Client: The target is 5-carboxymethyl-2-hydroxymuconate isomerase from Alphaproteobacteria.

Its sequence is: MPHVIVEYSANLEDTLDVSGLIDDVHRCAIDSKVADIAAIRTRAERRSNARVGDGNPANAFVHVTARLRIGRSEEIRTALAEALLAVIDKRMTRAFEKHPTAITVEIEEIDNITARKNTVRSAAGRAA

The starting minibinder is: SLEKLEKKLKKFAKKLGLKKAVLMPVELDGKPILIVVPRRFKNKKNSEKKFKKESKKDIKKIIKFFKKNGVDLKKVDLYIRIIEKDQ

A model of the two together, with the target as the first chain:
């Protein structure tokens, strides 16, 4: 567990390299050392039904939620949020030319009481 | 080493009245970015304008700190954001 979830408005699909953004966001989560690489799961969700600001159809958004287990300091969570924001901003150069775009990042904490996980396993079924 | 650099950064930032400085390296397109997010606790008497002025001065000092400590800014990007924190 971390779950890193990218949401973006569908009107970005022609100018935003979503696959590249996923790679960059995933690398950022790895580099942050907030968890073992095997625990990090990154994905993007296209949102076809969105309203941003005054509702102009050209308005767009990109939002990243990084869901972590509790236990990381506020300083580490802040640095991760800023790193994710920097990564997203760099990918948005072409999109900004056509779209007023809201970019946000949130770090969400889950306590250890209800969260359960299984470690990534090889196809051969060997335990790490 | 990054660990030694972070310790020096924390000491340097504390002299500027900045606390909880963290150094997080991130690689993007083969180039490292150093993420630096120190905190300034809000002085109830300070305006937003004074905060911005002091932060600009502190950012310049932090950039000089990295140069003095061997960081080649042609090869490494700096991302520095000073966060104003309520107590």
């Amino acid at each position: 567990m971390p779950h890193v979830i990218v949401e973006y408005s569908a009107n970005l699909e022609d100018t935003l390299d979503v696959s590249g953004l996923i790679d960059d966001v995933h690398r950022c989560a790895i580099d942050s050392k907030v968890a073992d690489i095997a625990a990090i799961r990154t994905r993007a969700e296209r949102r076809s039904n969105a309203r941003v600001g005054d509702g102009n159809p050209a308005n767009a958004f990109v939002h990243v939620t990084a869901r972590l287990r509790i236990g990381r300091s506020e300083e580490i969570r802040t640095a991760l949020a800023e790193a994710l924001l920097a990564v997203i901003d760099k990918r948005m150069t072409r999109a900004f030319e056509k779209h007023p775009t809201a970019i946000t990042v949130e770090i969400e904490e889950i306590d250890n009481i209800t969260a359960r996980k299984n470690t990534v396993r090889s196809a051969a079924g060997r335990a790490a | 080493s990054l660990e030694k650099l972070e310790k020096k950064l924390k000491k340097f930032a504390k002299k500027l009245g900045l606390k909880k400085a963290v150094l997080m390296p991130v690689e993007l397109d083969g180039k490292p970015i150093l993420i630096v997010v120190p905190r300034r606790f809000k002085n109830k008497k300070n305006s937003e304008k004074k905060f911005k002025k002091e932060s600009k001065k502190d950012i310049k000092k932090i950039i000089k700190f990295f140069k003095k400590n061997g960081v080649d800014l042609k090869k490494v990007d700096l991302y520095i954001r000073i966060i104003e924190k309520d107590q």

Consultant: Every structure and outcome here is computed, with no measured affinity behind it.

Client: What do the binder mutations M24L, V37Y and R39Y do together?

Consultant: Predicted affinity falls. In the starting binder, Met24 nestles against target Ser32, Ala79 and Leu80, Val37 touches target Glu82, and Arg39 hydrogen-bonds to target Thr78 and the Glu74 backbone. The variant has no reliable pose, so crowding by the tyrosines is only a guess.

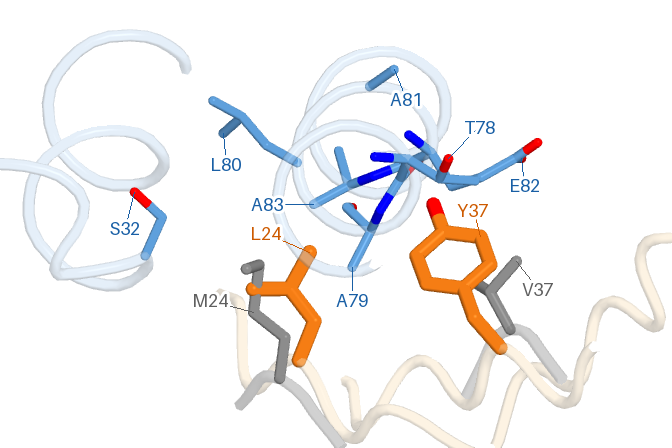
M24L and V37Y overlaid on the earlier pose near target Ser32, Ala79 and Glu82, with old side chains gray, new ones orange and target residues blue. Only one of the repeated predictions is pictured each time, with dashes for its possible hydrogen bonds; the text counts only contacts that most of the models share.

Client: What about V26K with I35Y?

Consultant: That pair is expected to hurt. Binder Val26 and Ile35 rest on target Cys28 and Ala83, respectively. No dependable pose emerges, but those small, nonpolar partners may be a poor match for a charge and a large ring.

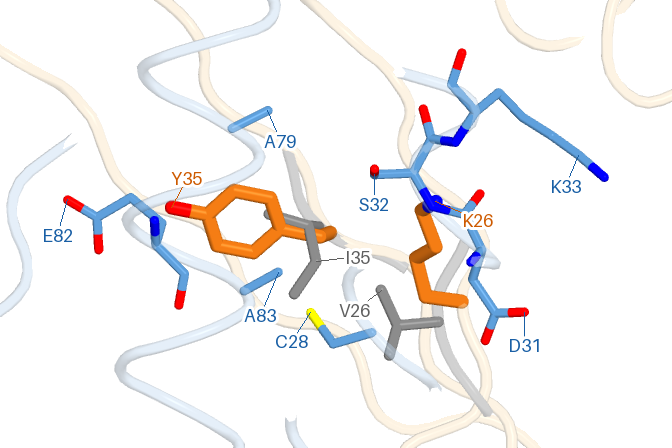
I35Y and V26K overlaid on the earlier pose, near target Cys28 and Ala83.

Client: And K20D, R39Q and Y79D?

Consultant: Predicted affinity drops, and the variant's placement is uncertain. Binder Lys20 originally forms a salt bridge with target Glu75, while binder Tyr79 hydrogen-bonds to target Glu82. Aspartates would plausibly repel both glutamates.

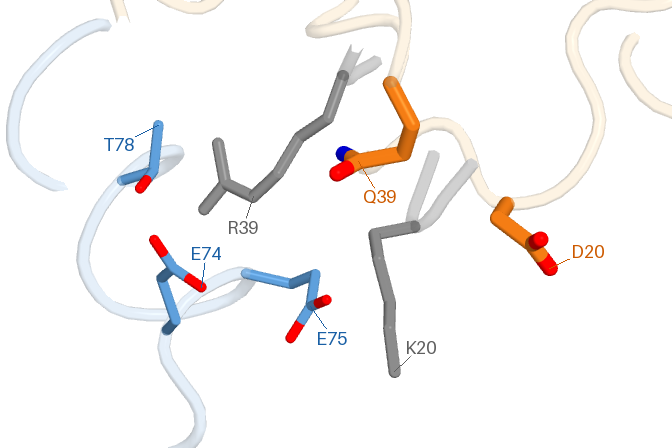
R39Q and K20D beside target Glu74, Glu75 and Thr78.

Client: How does V22M with R39P fare?

Consultant: It is expected to hurt. Binder Val22 lies against target Glu75 and Ala79, where methionine needs more room. Proline cannot supply the hydrogen bonds of binder Arg39 and may distort the second strand, though there is no trustworthy pose to confirm this.

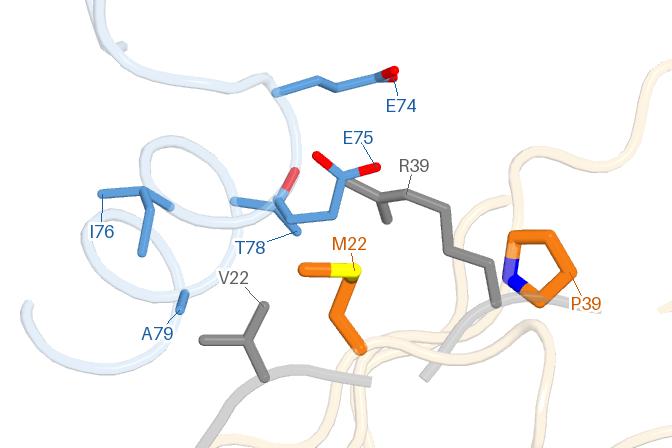
V22M and R39P overlaid on the earlier pose, near target Glu75, Thr78 and Ala79.

Client: Suppose the mutations are K20R, M24R and I83H?

Consultant: Predicted affinity falls, with no clear binding arrangement. K20R preserves the charge, and binder Ile83 only grazes target Thr78 and Glu82 to begin with. M24R is a plausible suspect, bringing charge toward nonpolar target Ala79 and Leu80, but its effect is not isolated.

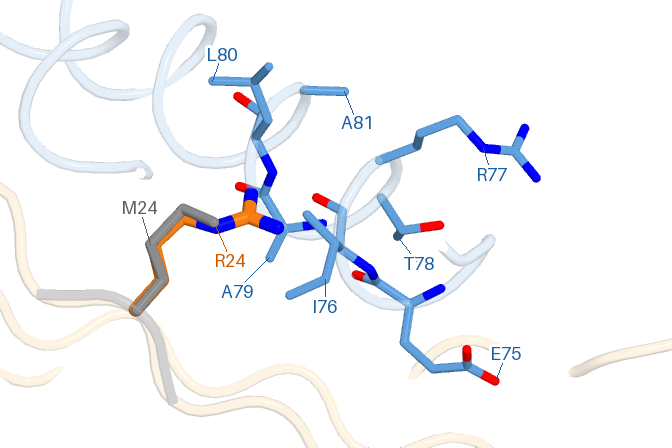
M24R overlaid on the earlier pose, near target Ile76, Ala79 and Leu80.

Client: What comes of I35R, R39V and I83V?

Consultant: These are expected to hurt, leaving the starting design as the incumbent. The new contacts are uncertain. Arginine may sit badly on target Ala83, and valine at binder position 39 has no side-chain group for hydrogen bonding.

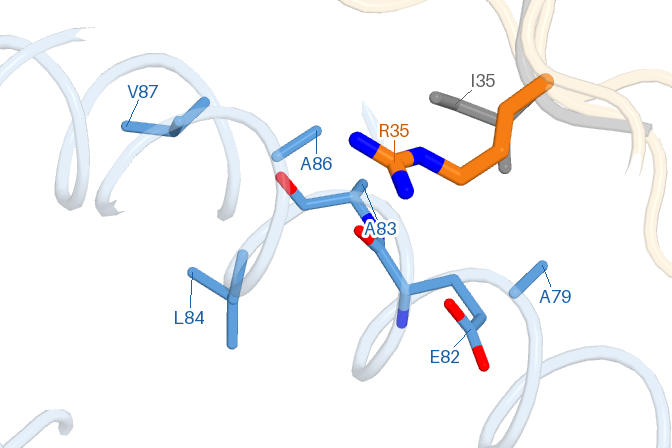
I35R overlaid on the earlier pose, near target Ala79, Glu82 and Ala83.

Client: What about R39S with Y79K?

Consultant: Predicted affinity rises sharply, and this variant becomes the incumbent. On the binder's second strand, Ser39 hydrogen-bonds to target Glu75, replacing arginine's contacts with target Glu74 and Thr78. On its third strand, Lys79 makes a salt bridge to target Glu82, where tyrosine offered a hydrogen bond and packing.

The contacts shift elsewhere too. Binder Val26, Ile35 and Val37 gain packing against target Ala83, Ala79 and Glu75, respectively. Meanwhile binder Lys20 loses its salt bridge, Val26 leaves target Cys28, and binder Glu27 loses a backbone hydrogen bond to target Asp31. A smaller side chain and a complementary charge may let the sheet settle better on the target helix, though neither mutation can take sole credit.

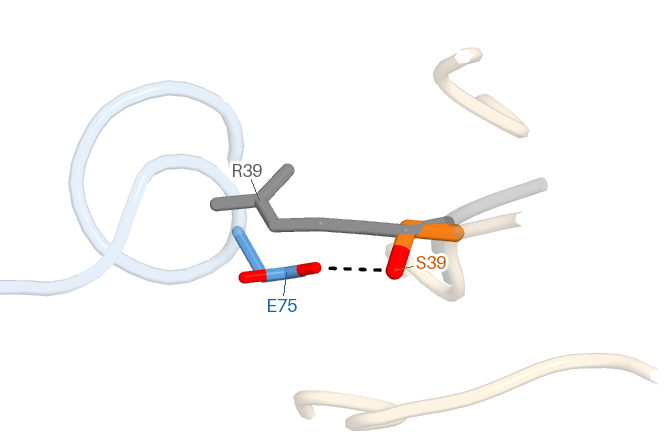
R39S beside target Glu75, with the earlier binder overlaid on the variant's pose.

Client: On that background, what do L28V, D29E and I83F do?

Consultant: They are expected to hurt badly. Binder Val28 adds contact with target Val87, but in the adjoining loop Glu29 loses the salt bridge that Asp29 makes to target Lys90. Binder Phe83 keeps isoleucine's contacts with target Glu74 and Thr78 while losing Glu75. Side-chain shape may matter even when charge or hydrophobicity is preserved.

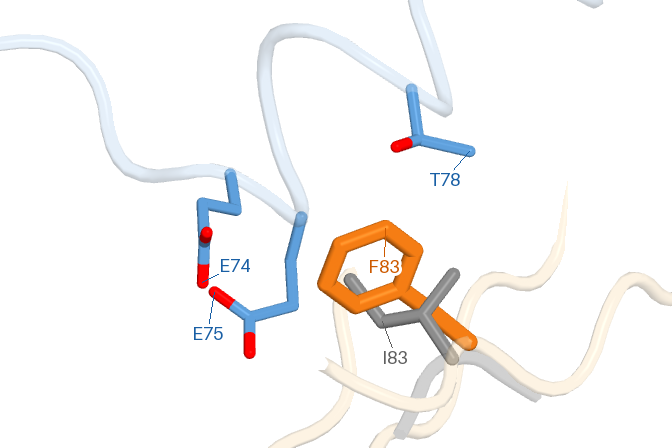
I83F beside target Glu74, Glu75 and Thr78.

Client: And S39I with K85R?

Consultant: Predicted affinity falls steeply. Binder Ile39 still touches target Glu75 but lacks serine's hydrogen bond. On the binder's fourth strand, Lys85 pairs with both target Glu74 and Glu75, whereas arginine pairs only with Glu74. Losing these polar links to Glu75 probably contributes.

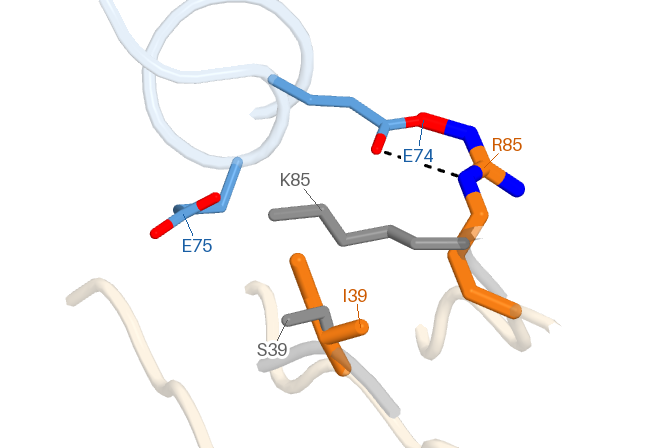
K85R and S39I beside target Glu74 and Glu75.

Client: How about P38Y, F66L and I83M?

Consultant: Predicted affinity is essentially unchanged, so the incumbent stays. Binder positions 38, in the second strand, and 66, in the second helix, make no lasting target contact before or after. Binder Met83 covers target Glu74, Glu75 and Thr78 as isoleucine does. Changes elsewhere may cancel: for example, binder Lys31 gains a backbone hydrogen bond to target Lys90 as binder Leu28 loses contact with it.

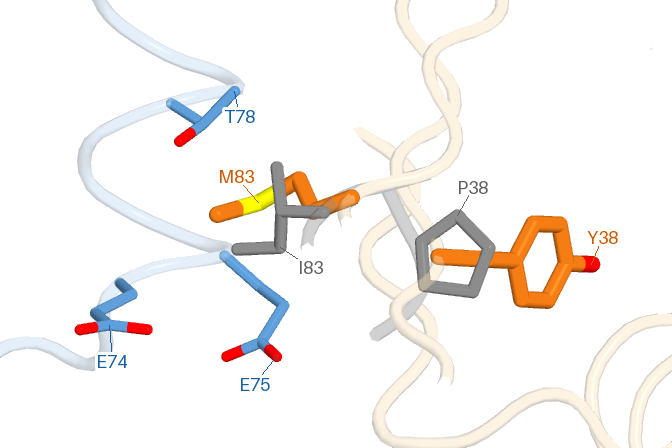
I83M and P38Y with target Glu74, Glu75 and Thr78.

Client: What happens with M24T, R81H and I83K?

Consultant: A large fall in predicted affinity, with no reliable pose. Threonine may be too short for the pocket that binder Met24 fills. Mostly neutral histidine is unlikely to replace the salt bridge from binder Arg81 to target Glu82, and lysine may not reproduce the packing of binder Ile83.

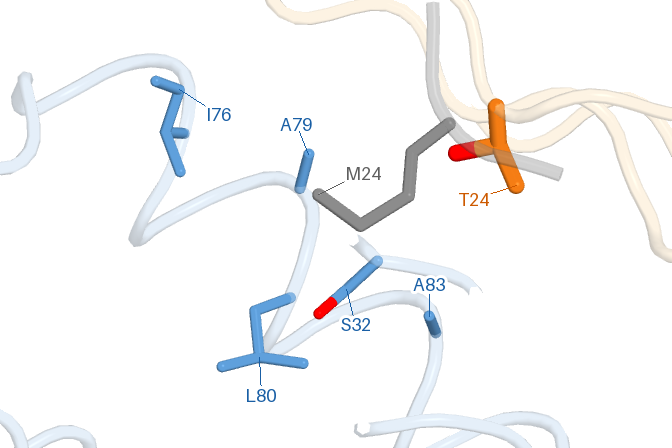
M24T overlaid on the earlier pose, near target Ser32, Ala79 and Leu80.

Client: And two tyrosines, S39Y and K85Y?

Consultant: They are expected to hurt greatly. In the incumbent, binder Ser39 and Lys85 both engage target Glu75, and the lysine also reaches target Glu74. The variant cannot be placed with confidence, but adding bulk and removing positive charge seems ill suited to this acidic patch.

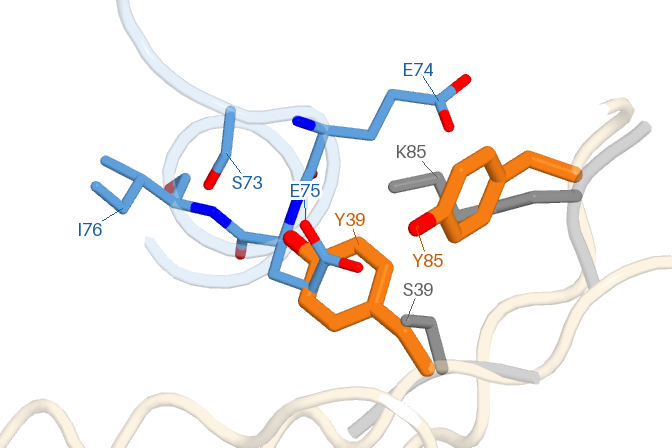
S39Y and K85Y overlaid on the earlier pose, near target Glu74 and Glu75.

Client: What of R81K with K85L?

Consultant: Predicted affinity drops sharply, and the pose is unresolved. Lysine keeps the charge of binder Arg81 but may not match its reach to target Thr78 and Glu82. Leucine at binder position 85 cannot form salt bridges with target Glu74 and Glu75.

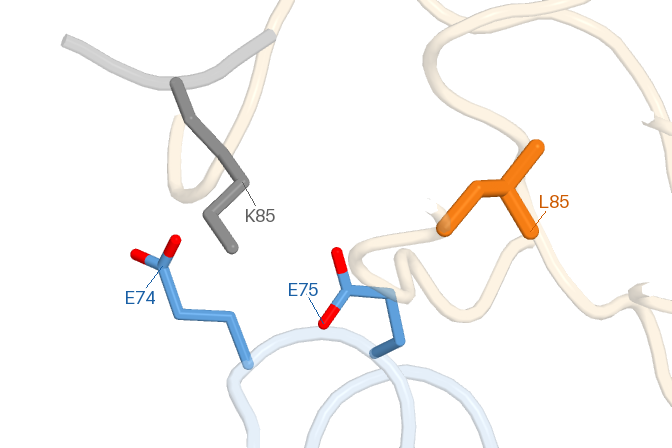
K85L overlaid on the earlier pose, near target Glu74 and Glu75.

Client: How do V37L, I83F and K85E fare?

Consultant: This combination is expected to hurt severely. K85E puts a negative charge where the binder faces target Glu74 and Glu75. The other mutations enlarge side chains already lying against target Glu75 and Thr78. Without a credible pose, repulsion and crowding remain inferences.

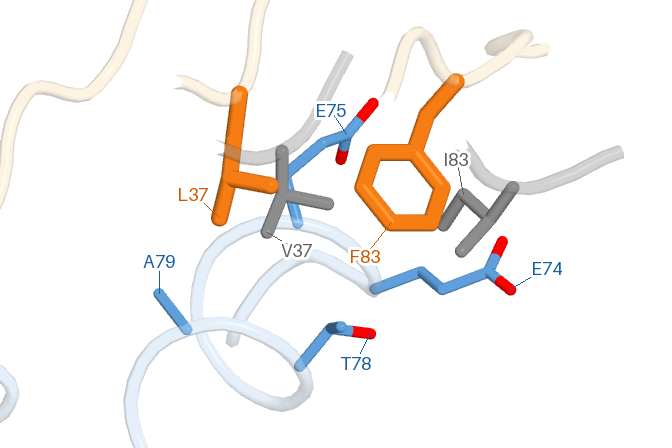
V37L and I83F beside target Glu74, Glu75, Thr78 and Ala79.

Client: What about M24A with I35V?

Consultant: Predicted affinity falls a long way. Binder Ala24 merely brushes target Ala79, giving up methionine's contacts with target Ser32 and Leu80. Binder Val35 retains target Ala79, Glu82 and Ala83 as partners. An underfilled pocket is the likeliest explanation, although binder Lys85 also loses its salt bridge to target Glu74.

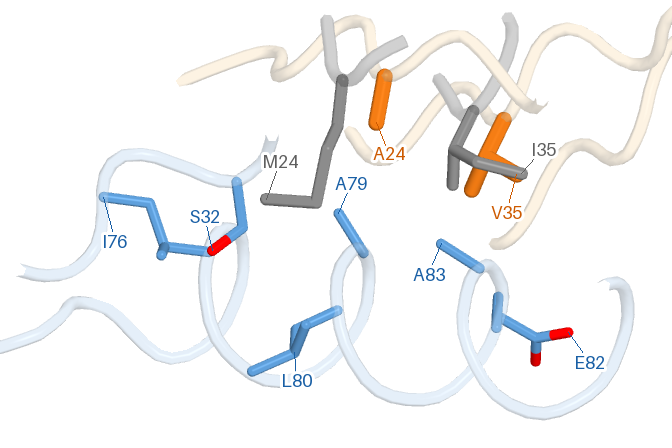
I35V and M24A beside target Ser32, Ala79, Leu80 and Ala83.

Client: And S1G, K19E and I83M?

Consultant: They are expected to hurt. Binder position 1 has no stable target contact either way, Glu19 loses lysine's faint touch on target Glu75, and binder Met83 keeps isoleucine's partners. Binder Lys85 stops packing against target Glu74, but these small changes do not clearly explain the result.

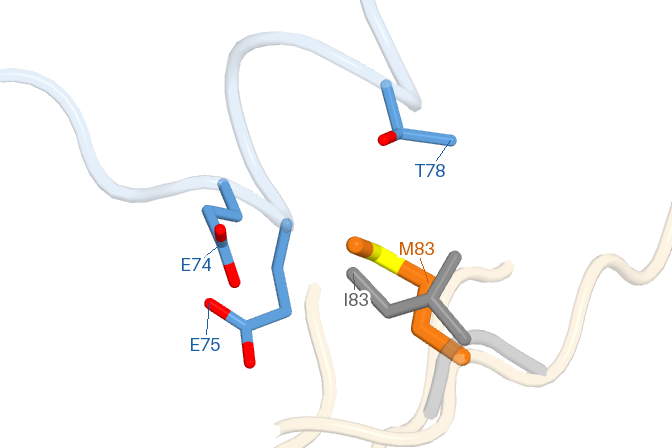
I83M beside target Glu74, Glu75 and Thr78.

Client: What do K20Y, V22K and L28Y give?

Consultant: A steep fall in predicted affinity. Binder positions 20 and 22 still touch target Glu75, and binder Tyr28 extends beyond target Lys90 to Asp24 and Arg91. However, binder Lys22 brings charge beside nonpolar target Ile76, and binder Lys85 loses its salt bridge to target Glu74. Those costs may outweigh the wider contact.

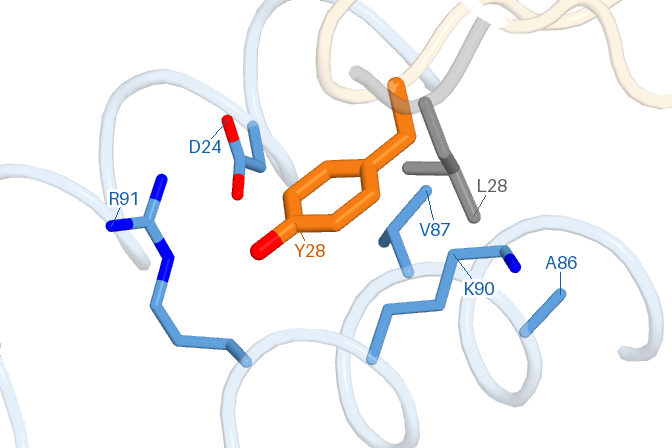
L28Y beside target Asp24, Lys90 and Arg91.

Client: How about K20N, E27I and L28V?

Consultant: Predicted affinity rises, and all three mutations pass into the incumbent. They lie on the binder's first strand. Asn20 keeps contact with target Glu75, and binder Ile27 just reaches target Val87, where glutamate had no steady partner. Binder Val28 meets target Ala86, Val87 and Lys90, whereas leucine met only Lys90, and binder Val26 regains target Cys28. Better nonpolar packing is a reasonable inference. Still, L28V also appears in the unfavorable variant with D29E and I83F, so it guarantees no gain.

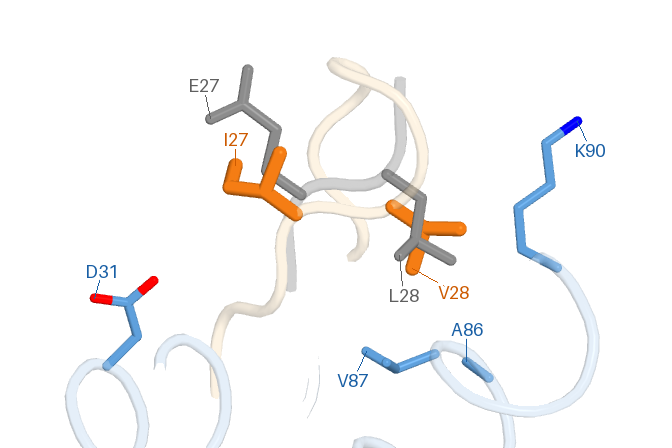
L28V and E27I beside target Ala86, Val87 and Lys90.

Client: From there, what do P38Y and I83M do?

Consultant: They are expected to hurt considerably. Binder Tyr38 skims target Glu75, and binder Met83 keeps isoleucine's partners. Elsewhere, binder Asn20 gains a hydrogen bond to target Glu75, but binder Lys85 stops packing there and binder Lys79 loses its salt bridge to target Glu82. The same pair is neutral alongside F66L on the previous incumbent, so its effect seems to depend on the surrounding sequence.

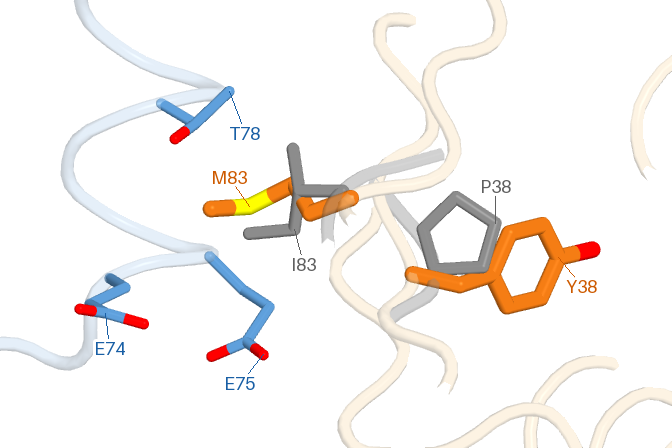
I83M and P38Y with target Glu74, Glu75 and Thr78.

Client: Which design comes out best overall?

Consultant: The one carrying K20N, E27I, L28V, R39S and Y79K. Its predicted affinity is far above that of the start, and its interface is modelled with confidence.

Its sequence is: SLEKLEKKLKKFAKKLGLKNAVLMPVIVDGKPILIVVPSRFKNKKNSEKKFKKESKKDIKKIIKFFKKNGVDLKKVDLKIRIIEKDQ

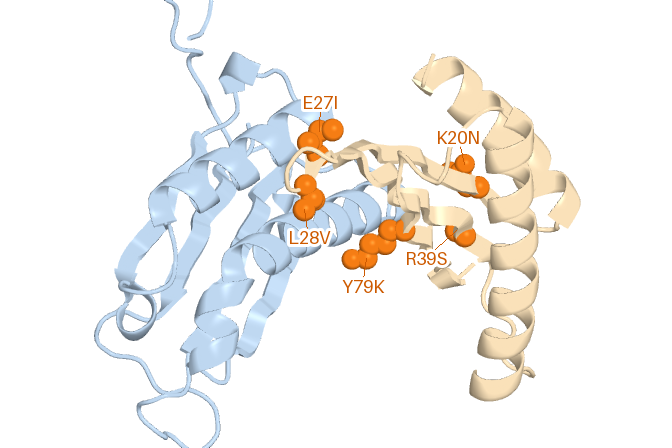
The whole final complex, with the target pale blue, the binder pale orange and side chains that differ from the start as orange spheres.

Client: So what does this target want from a binder?

Consultant: The predictions favor a sheet lying along the target helix that runs from Glu74 to Lys90, with a nonpolar center. On the binder, that means a long Met24 reaching target Ser32, Ala79 and Leu80, supported by compact, branched side chains at binder positions 22, 26, 28, 35, 37 and 83.

Around that center, they favor matched polar partners. Binder Lys85 pairs with target Glu74 and Glu75, and the small binder Ser39 hydrogen-bonds to target Glu75. Binder Lys79 and Arg81 meet target Glu82, while binder Asp29 meets target Lys90.

They disfavor shrinking binder Met24, putting charges in the nonpolar center, facing the target's glutamates with acids, replacing binder Lys85, and adding large rings at binder positions 35, 37, 39 or 83. Because every variant combines mutations, these preferences are inferences about each position, and even conservative swaps deserve checking in context.